# Review of a helical minibinder against an FHA domain-containing protein

The starting design was a 66-residue minibinder that laid two helices across a mostly loop surface of its target, an FHA domain-containing protein.

Starting design: SEEEIRRTKRFFNRLHYFLARMRRRMLKRASGGERERIKRMFDRIWFMASMMRARMLARLYAEAAQ

Target: MFKLSCNDSQTSIPDGSDLKLGRAQSNDIVCDDREASRFHGEFKVQSGQLTYRDLESTNGTLVNGEKVAPYMWQILTDGHTVQIGDWVATVVVVEEKASTSAKREHKLPMPTVDPAGPTSASEVTGRHVIPPELRADK

This is the structural model for those sequences.
């Protein structure tokens, strides 16, 4: 689950969604900065990765402090920033089971061994039960 | 080969600016359903170009780490 943290607020980015960013009120994320174009950029979740691209804005977008070319998709991960003028959004990756942690249901030391990764729905006897509230997915 | 990394970034930046210009010109002459087809075509081109850039840079960074 991805969120954008902007100053005092957060905006959730649902899986498989496209969210427009810009100064116009019709955007999904409204950036009220004078340097923002009416339709400045967009966020899209593609193949489980949050991506951003500039839509040929007048003043451009800084991703992690570097100006990006128009329409070029930038893969965003936790802690990455998107900046337009003084407006800054920070990507926050939130896992359903904990505030910070591995992507797996294993709780601790990372099992960096990749040969034994469960290939099916992670069904291995001997794992702990996940409370229903932590499984907000379908 | 930091120089190759910089050249690769510059190449894709120039390519994306060029493609953005072409898209704008084609959309000026298109109407109706043609506009949506053009938008989808460029979206595919940019996705492929972005993936190619990512793969090339990953390879170059891996070589630099050796």
């Amino acid at each position: 689950m991805f969120k954008l943290s902007c100053n005092d607020s957060q905006t959730s980015i649902p899986d498989g969604s496209d969210l427009k960013l810009g100064r116009a009120q019709s955007n999904d994320i409204v950036c009220d900065d004078r340097e923002a174009s009416r339709f400045h950029g967009e966020f899209k979740v593609q193949s489980g990765q949050l991506t951003y691209r500039d839509l040929e804005s007048t003043n451009g977008t800084l991703v992690n402090g570097e100006k990006v070319a128009p329409y070029m998709w930038q893969i965003l991960t936790d802690g990455h920033t998107v900046q337009i003028g003084d407006w800054v959004a920070t990507v926050v990756v939130v896992e359903e089971k904990a505030s910070t942690s591995a992507k797996r249901e294993h709780k601790l030391p990372m099992p960096t061994v990749d040969p034994a990764g469960p290939t099916s729905a992670s069904e291995v006897t001997g794992r702990h039960v996940i409370p229903p509230e932590l499984r907000a997915d379908k | 080969s930091e120089e190759e990394i910089r050249r690769t970034k510059r190449f894709f930046n120039r390519l994306h600016y060029f493609l953005a210009r072409m898209r704008r010109r084609m959309l000026k002459r298109a109407s109706g359903g043609e506009r949506e087809r053009i938008k989808r075509m460029f979206d595919r081109i940019w996705f492929m170009a972005s993936m190619m850039r990512a793969r090339m840079l990953a390879r170059l960074y891996a070589e630099a780490a050796q």

On helix 1, His16, Tyr17, Ala20 and Arg23 covered the target loop from Ala69 to Met72. On helix 2, Trp46, Ser50 and Arg53 met target Tyr71, Trp73 and Met72 respectively, and Phe47 rested against target Gln46. Salt bridges joined binder Arg24 to target Glu56 and binder Asp43 to target Arg53.

All structures and binding outcomes here are computed predictions, with no affinity measurements behind them. Each candidate added one substitution to the reference, the best design up to that point, and only improvements were carried forward.

## 1. Arg24Lys

Binder Arg24, the helix 1 partner of target Glu56, became lysine. The modelled interaction got weaker, and no reliable pose emerged. Since the charge was preserved, arginine's reach or its forked hydrogen-bonding group may have mattered.

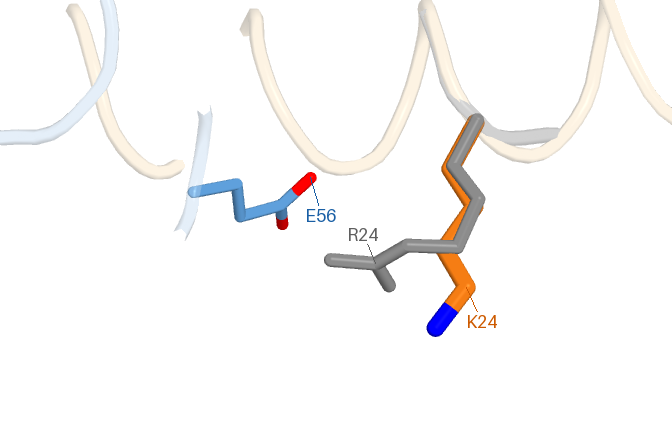
Arg24Lys beside target Glu56, with the old side chain gray, the new one orange and target residues blue. The close-ups each come from a single predicted structure, whose polar contacts are dashed; the text counts only contacts that most of the models share.

## 2. Tyr17Phe

This substitution removed the hydroxyl from binder Tyr17, which lay against target Ala69 and Pro70. It was predicted to be deleterious. The candidate's placement was uncertain, and the earlier contacts, which showed no hydrogen bond from that hydroxyl, did not explain the loss.

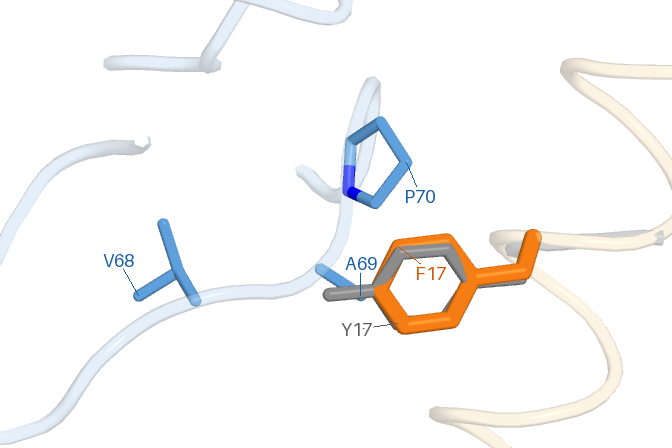
Tyr17Phe with target Val68, Ala69 and Pro70.

## 3. Arg53Gln

On helix 2, glutamine replaced the binder's Arg53, which leaned on target Met72. By the model, this candidate was less likely to bind. It had no dependable pose; perhaps the shorter side chain covered the methionine less well.

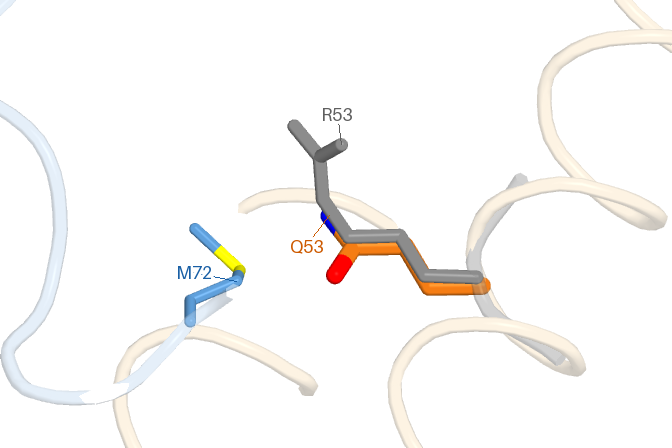
Binder Arg53Gln next to target Met72.

## 4. Asn13Asp

Binder Asn13 on helix 1, which only grazed target Ala69 and Met72, became aspartate. The modelled interaction got much weaker, leaving no trustworthy pose. The two residues are similar in shape, so the likely cost was a negative charge beside nonpolar target side chains.

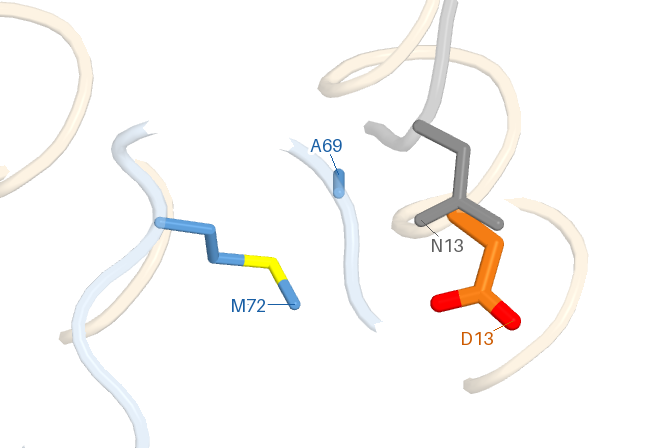
Asn13Asp near target Ala69 and Met72.

## 5. Arg24Glu

Glutamate reversed the charge of binder Arg24, which paired with target Glu56. The substitution was predicted to be strongly deleterious, and the binder could not be placed reliably. Repulsion between the two acids would explain why it fared worse than lysine.

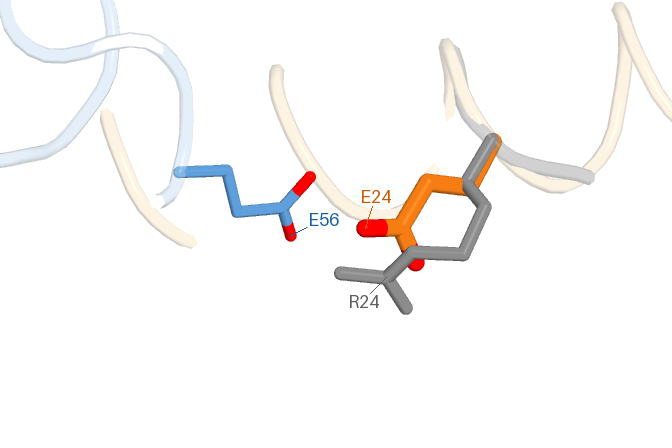
Arg24Glu with target Glu56.

## 6. Tyr17Leu

Leucine took the place of binder Tyr17, the ring against target Ala69 and Pro70. The candidate was far less likely to bind, by the model. Its contacts were unresolved, but the smaller loss with phenylalanine suggested that a flat aromatic face suited this proline-containing loop.

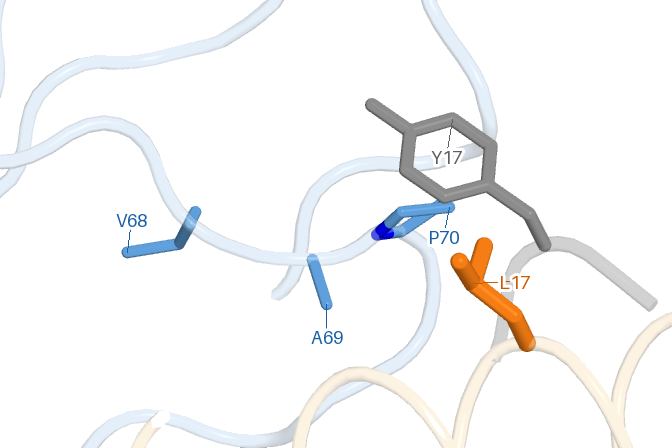
Tyr17Leu alongside target Val68, Ala69 and Pro70.

## 7. Ala20Phe

Binder Ala20, tucked against target Pro70 and Tyr71, was enlarged to phenylalanine. The modelled interaction weakened. No clear pose was found, possibly because a bulky ring kept helix 1 from approaching the loop as closely as a methyl group allowed.

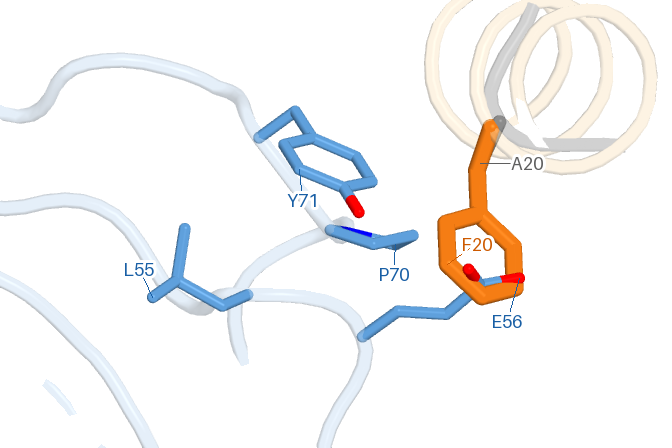
Ala20Phe among target Leu55, Glu56, Pro70 and Tyr71.

## 8. His16Tyr

Tyrosine replaced binder His16, which contacted target Met72 from helix 1. This was predicted to be deleterious, and the binding geometry became uncertain. The site may have had difficulty accommodating a longer side chain tipped with a hydroxyl.

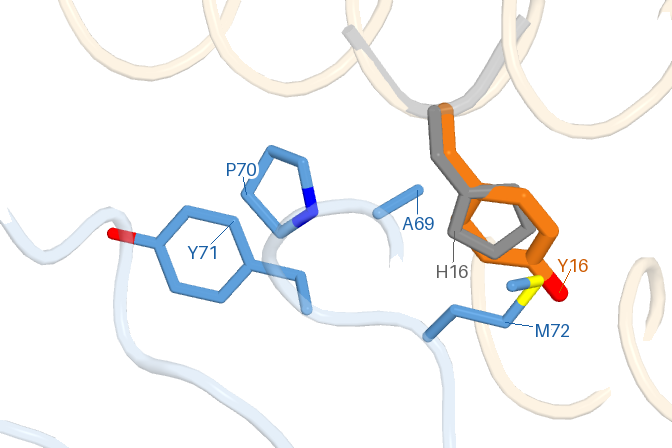
His16Tyr with target Ala69, Pro70, Tyr71 and Met72.

## 9. Asp43Ala

Binder Asp43, the helix 2 partner of Arg53 on a target strand, was trimmed to alanine. By the model, binding became much less likely. No convincing pose remained, and since alanine cannot form a salt bridge, that charge pair had probably been an anchor.

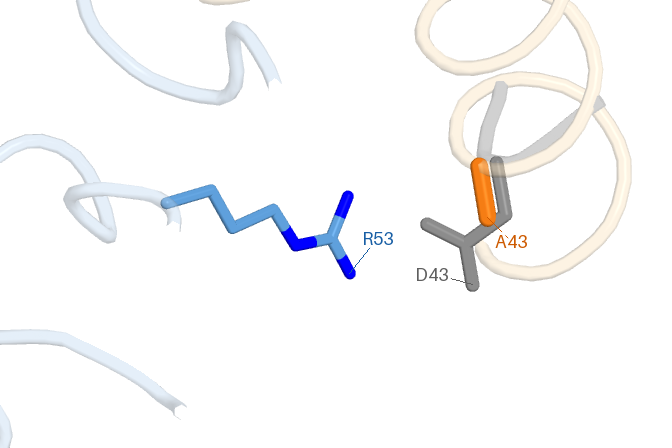
Asp43Ala beside target Arg53.

## 10. Tyr17Trp

Binder Tyr17, resting on target Ala69 and Pro70, was exchanged for the larger tryptophan. The modelled interaction got weaker, with no well-defined pose. Like phenylalanine, it cost less than leucine, consistent with a preference for an aromatic ring. The starting design remained the reference.

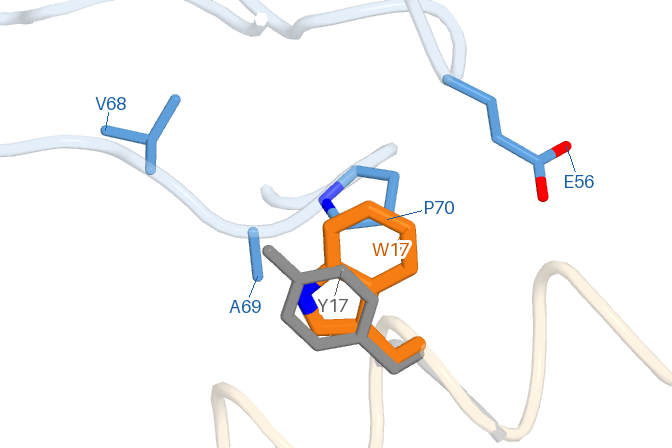
Tyr17Trp with target Glu56, Val68, Ala69 and Pro70.

## 11. Ala49Leu

Leucine replaced binder Ala49, a helix 2 residue without consistent target contact. The substitution was predicted to be beneficial, and this candidate became the reference. The pose shifted, but Leu49 made no lasting contact either, so the contacts did not explain the gain. Better packing within the binder was one possibility.

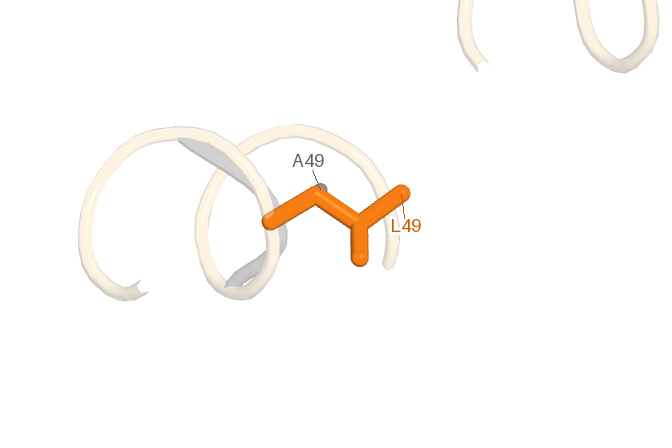
Ala49Leu, with no target residue close enough to draw.

## 12. Tyr61Glu

Binder Tyr61, late in helix 2 and lacking a stable target partner, became glutamate. The predicted effect was neutral, so the reference stood. Although the pose moved, Glu61 also found no regular partner, which probably explained the tolerance.

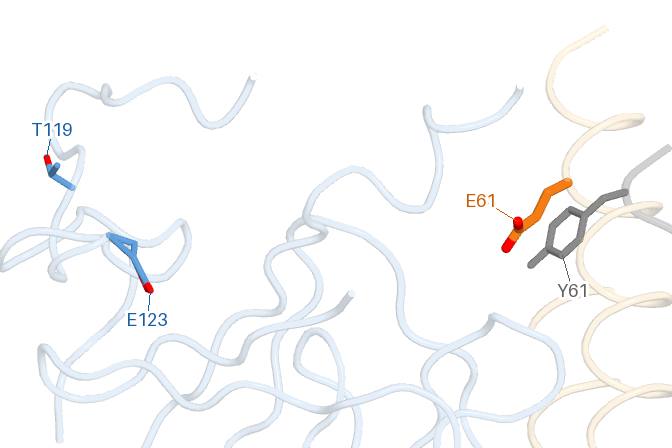
Tyr61Glu with target Thr119 and Glu123.

## 13. His16Phe

Binder His16, which touched target Ala69 and Met72 in the Leu49 reference, became phenylalanine. The modelled interaction got much stronger, making this the new reference. In a shifted pose, Phe16 lay against target Tyr71 and Met72, and binder Phe47 gained contact with target Trp73.

A nonpolar ring plausibly matched the tyrosine and methionine better than polar histidine did. The contrast with His16Tyr hinted that a hydroxyl was unwelcome here, although that candidate also lacked Leu49.

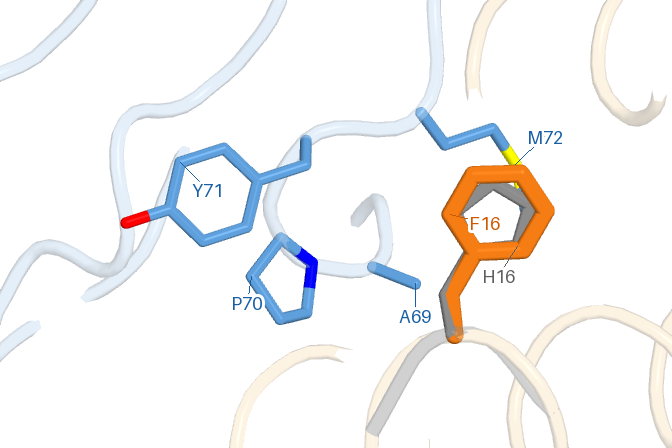
His16Phe with target Ala69, Pro70, Tyr71 and Met72.

## 14. Ala64Leu

Near the end of helix 2, leucine replaced binder Ala64, which had no sustained target contact. The candidate was about as likely to bind as the reference, by the model, and was not kept. Leu64 gained no steady partner. The pose shifted and lost the reference's salt bridge between binder Lys9 and target Glu66, suggesting that this pair contributed little.

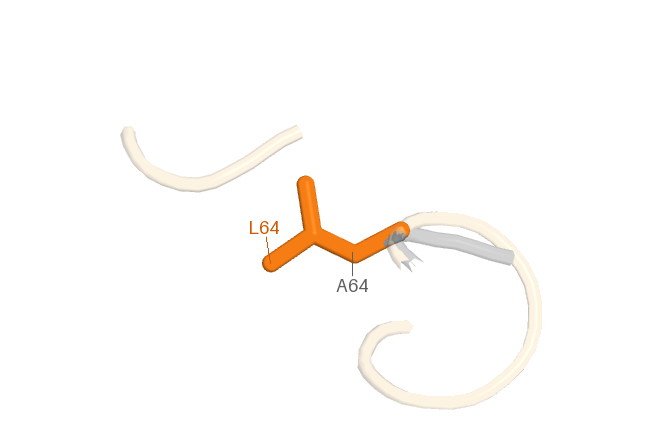
Ala64Leu, with no target residue within drawing range.

## 15. Tyr61Glu

Glutamate again replaced binder Tyr61, still without a regular target contact, now alongside Phe16 and Leu49. The modelled interaction was essentially unchanged, and tyrosine stayed. Glu61 formed no persistent contact, again suggesting a position outside the working interface.

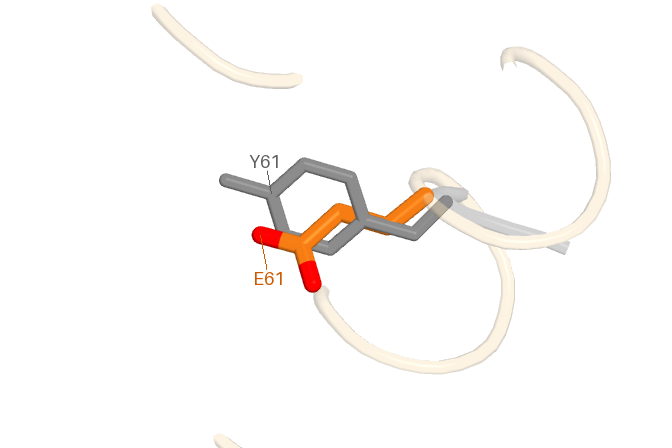
Tyr61Glu, with no target residue near enough to show.

## 16. Tyr17Trp

Binder Tyr17, still against target Ala69 and Pro70, became tryptophan in the reference carrying Phe16 and Leu49. This time the substitution was predicted to be neutral, and it was not retained. The pose shifted, with Trp17 touching only Pro70. The improved surrounding interface may have absorbed a change that the starting design could not.

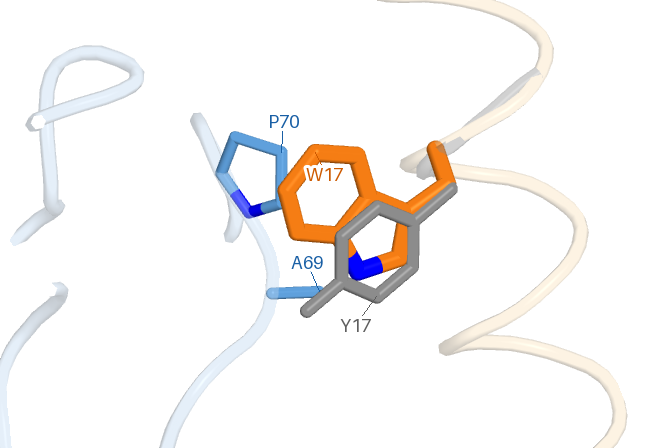
Tyr17Trp beside target Ala69 and Pro70.

## 17. Arg6Glu

Early in helix 1, binder Arg6, which had no enduring target contact, was switched to glutamate. By the model, binding was about equally likely, and the reference stayed. Glu6 was likewise unengaged, so charge reversal was probably tolerated because it broke no pairing with the target.

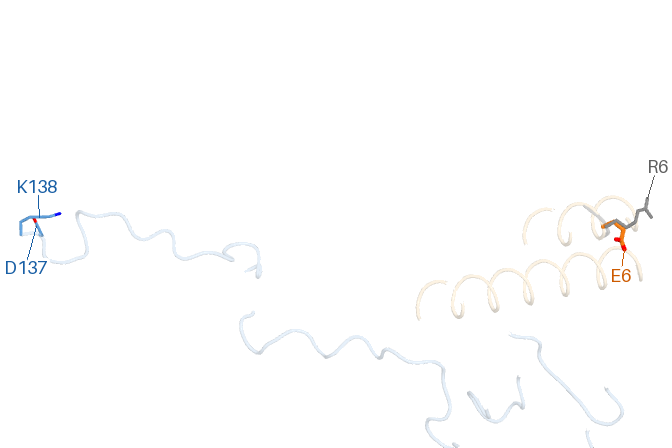
Arg6Glu with target Asp137 and Lys138.

## 18. Trp46Phe

Binder Trp46, which met target Tyr71 from helix 2, was reduced to phenylalanine. The substitution was predicted to be beneficial and was carried forward. Phe46 kept that contact as the pose shifted, and binder Arg23 recovered the packing against Tyr71 seen in the starting design. The smaller ring may have let both helices settle around this tyrosine.

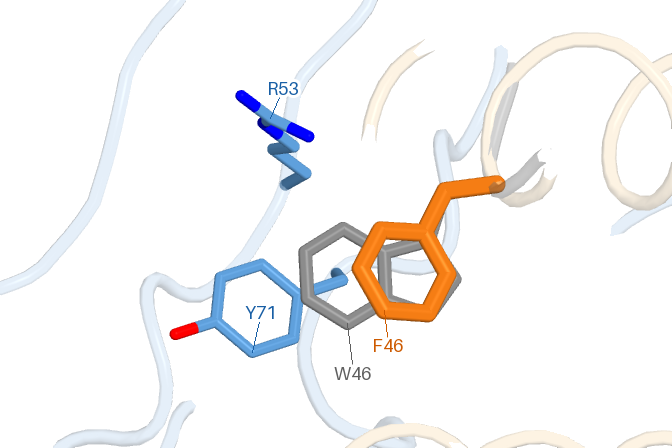
Trp46Phe with target Arg53 and Tyr71.

## The resulting design and what the target favors

The best design combined His16Phe, Trp46Phe and Ala49Leu. By the model, it was far more likely to bind than the starting design, and its interface was predicted with confidence.

Final design: SEEEIRRTKRFFNRLFYFLARMRRRMLKRASGGERERIKRMFDRIFFMLSMMRARMLARLYAEAAQ

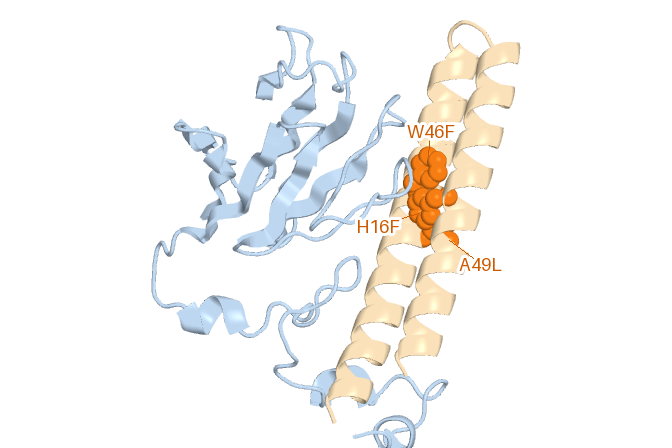
The whole final complex, with the target pale blue, the binder pale orange and the His16Phe, Trp46Phe and Ala49Leu side chains as orange spheres.

The predictions favor close, largely aromatic packing around the target loop from Ala69 to Trp73. On the binder, that means phenylalanine at positions 16 and 46 beside target Tyr71, a small residue at 20, and an aromatic ring at 17, where tyrosine was the most dependable. They also favor arginine at binder position 53 against target Met72, and leucine at 49 for reasons the contacts left open.

Two salt bridges appear worth preserving: binder Arg24 to target Glu56, and binder Asp43 to target Arg53. Binder Arg23 hydrogen-bonded to target Tyr71, Ser50 did so to the target Trp73 backbone, and Phe47 lay against target Gln46 and Trp73, but these three binder positions were never varied.

The predictions argue most strongly against an acid at binder position 13 or 24, leucine at 17, and removing the acid at 43. Lysine at 24, a bulky ring at 20, glutamine at 53 and tyrosine at 16 were also disfavored in the starting design, while the substitutions tried at 6, 61 and 64 made little predicted difference.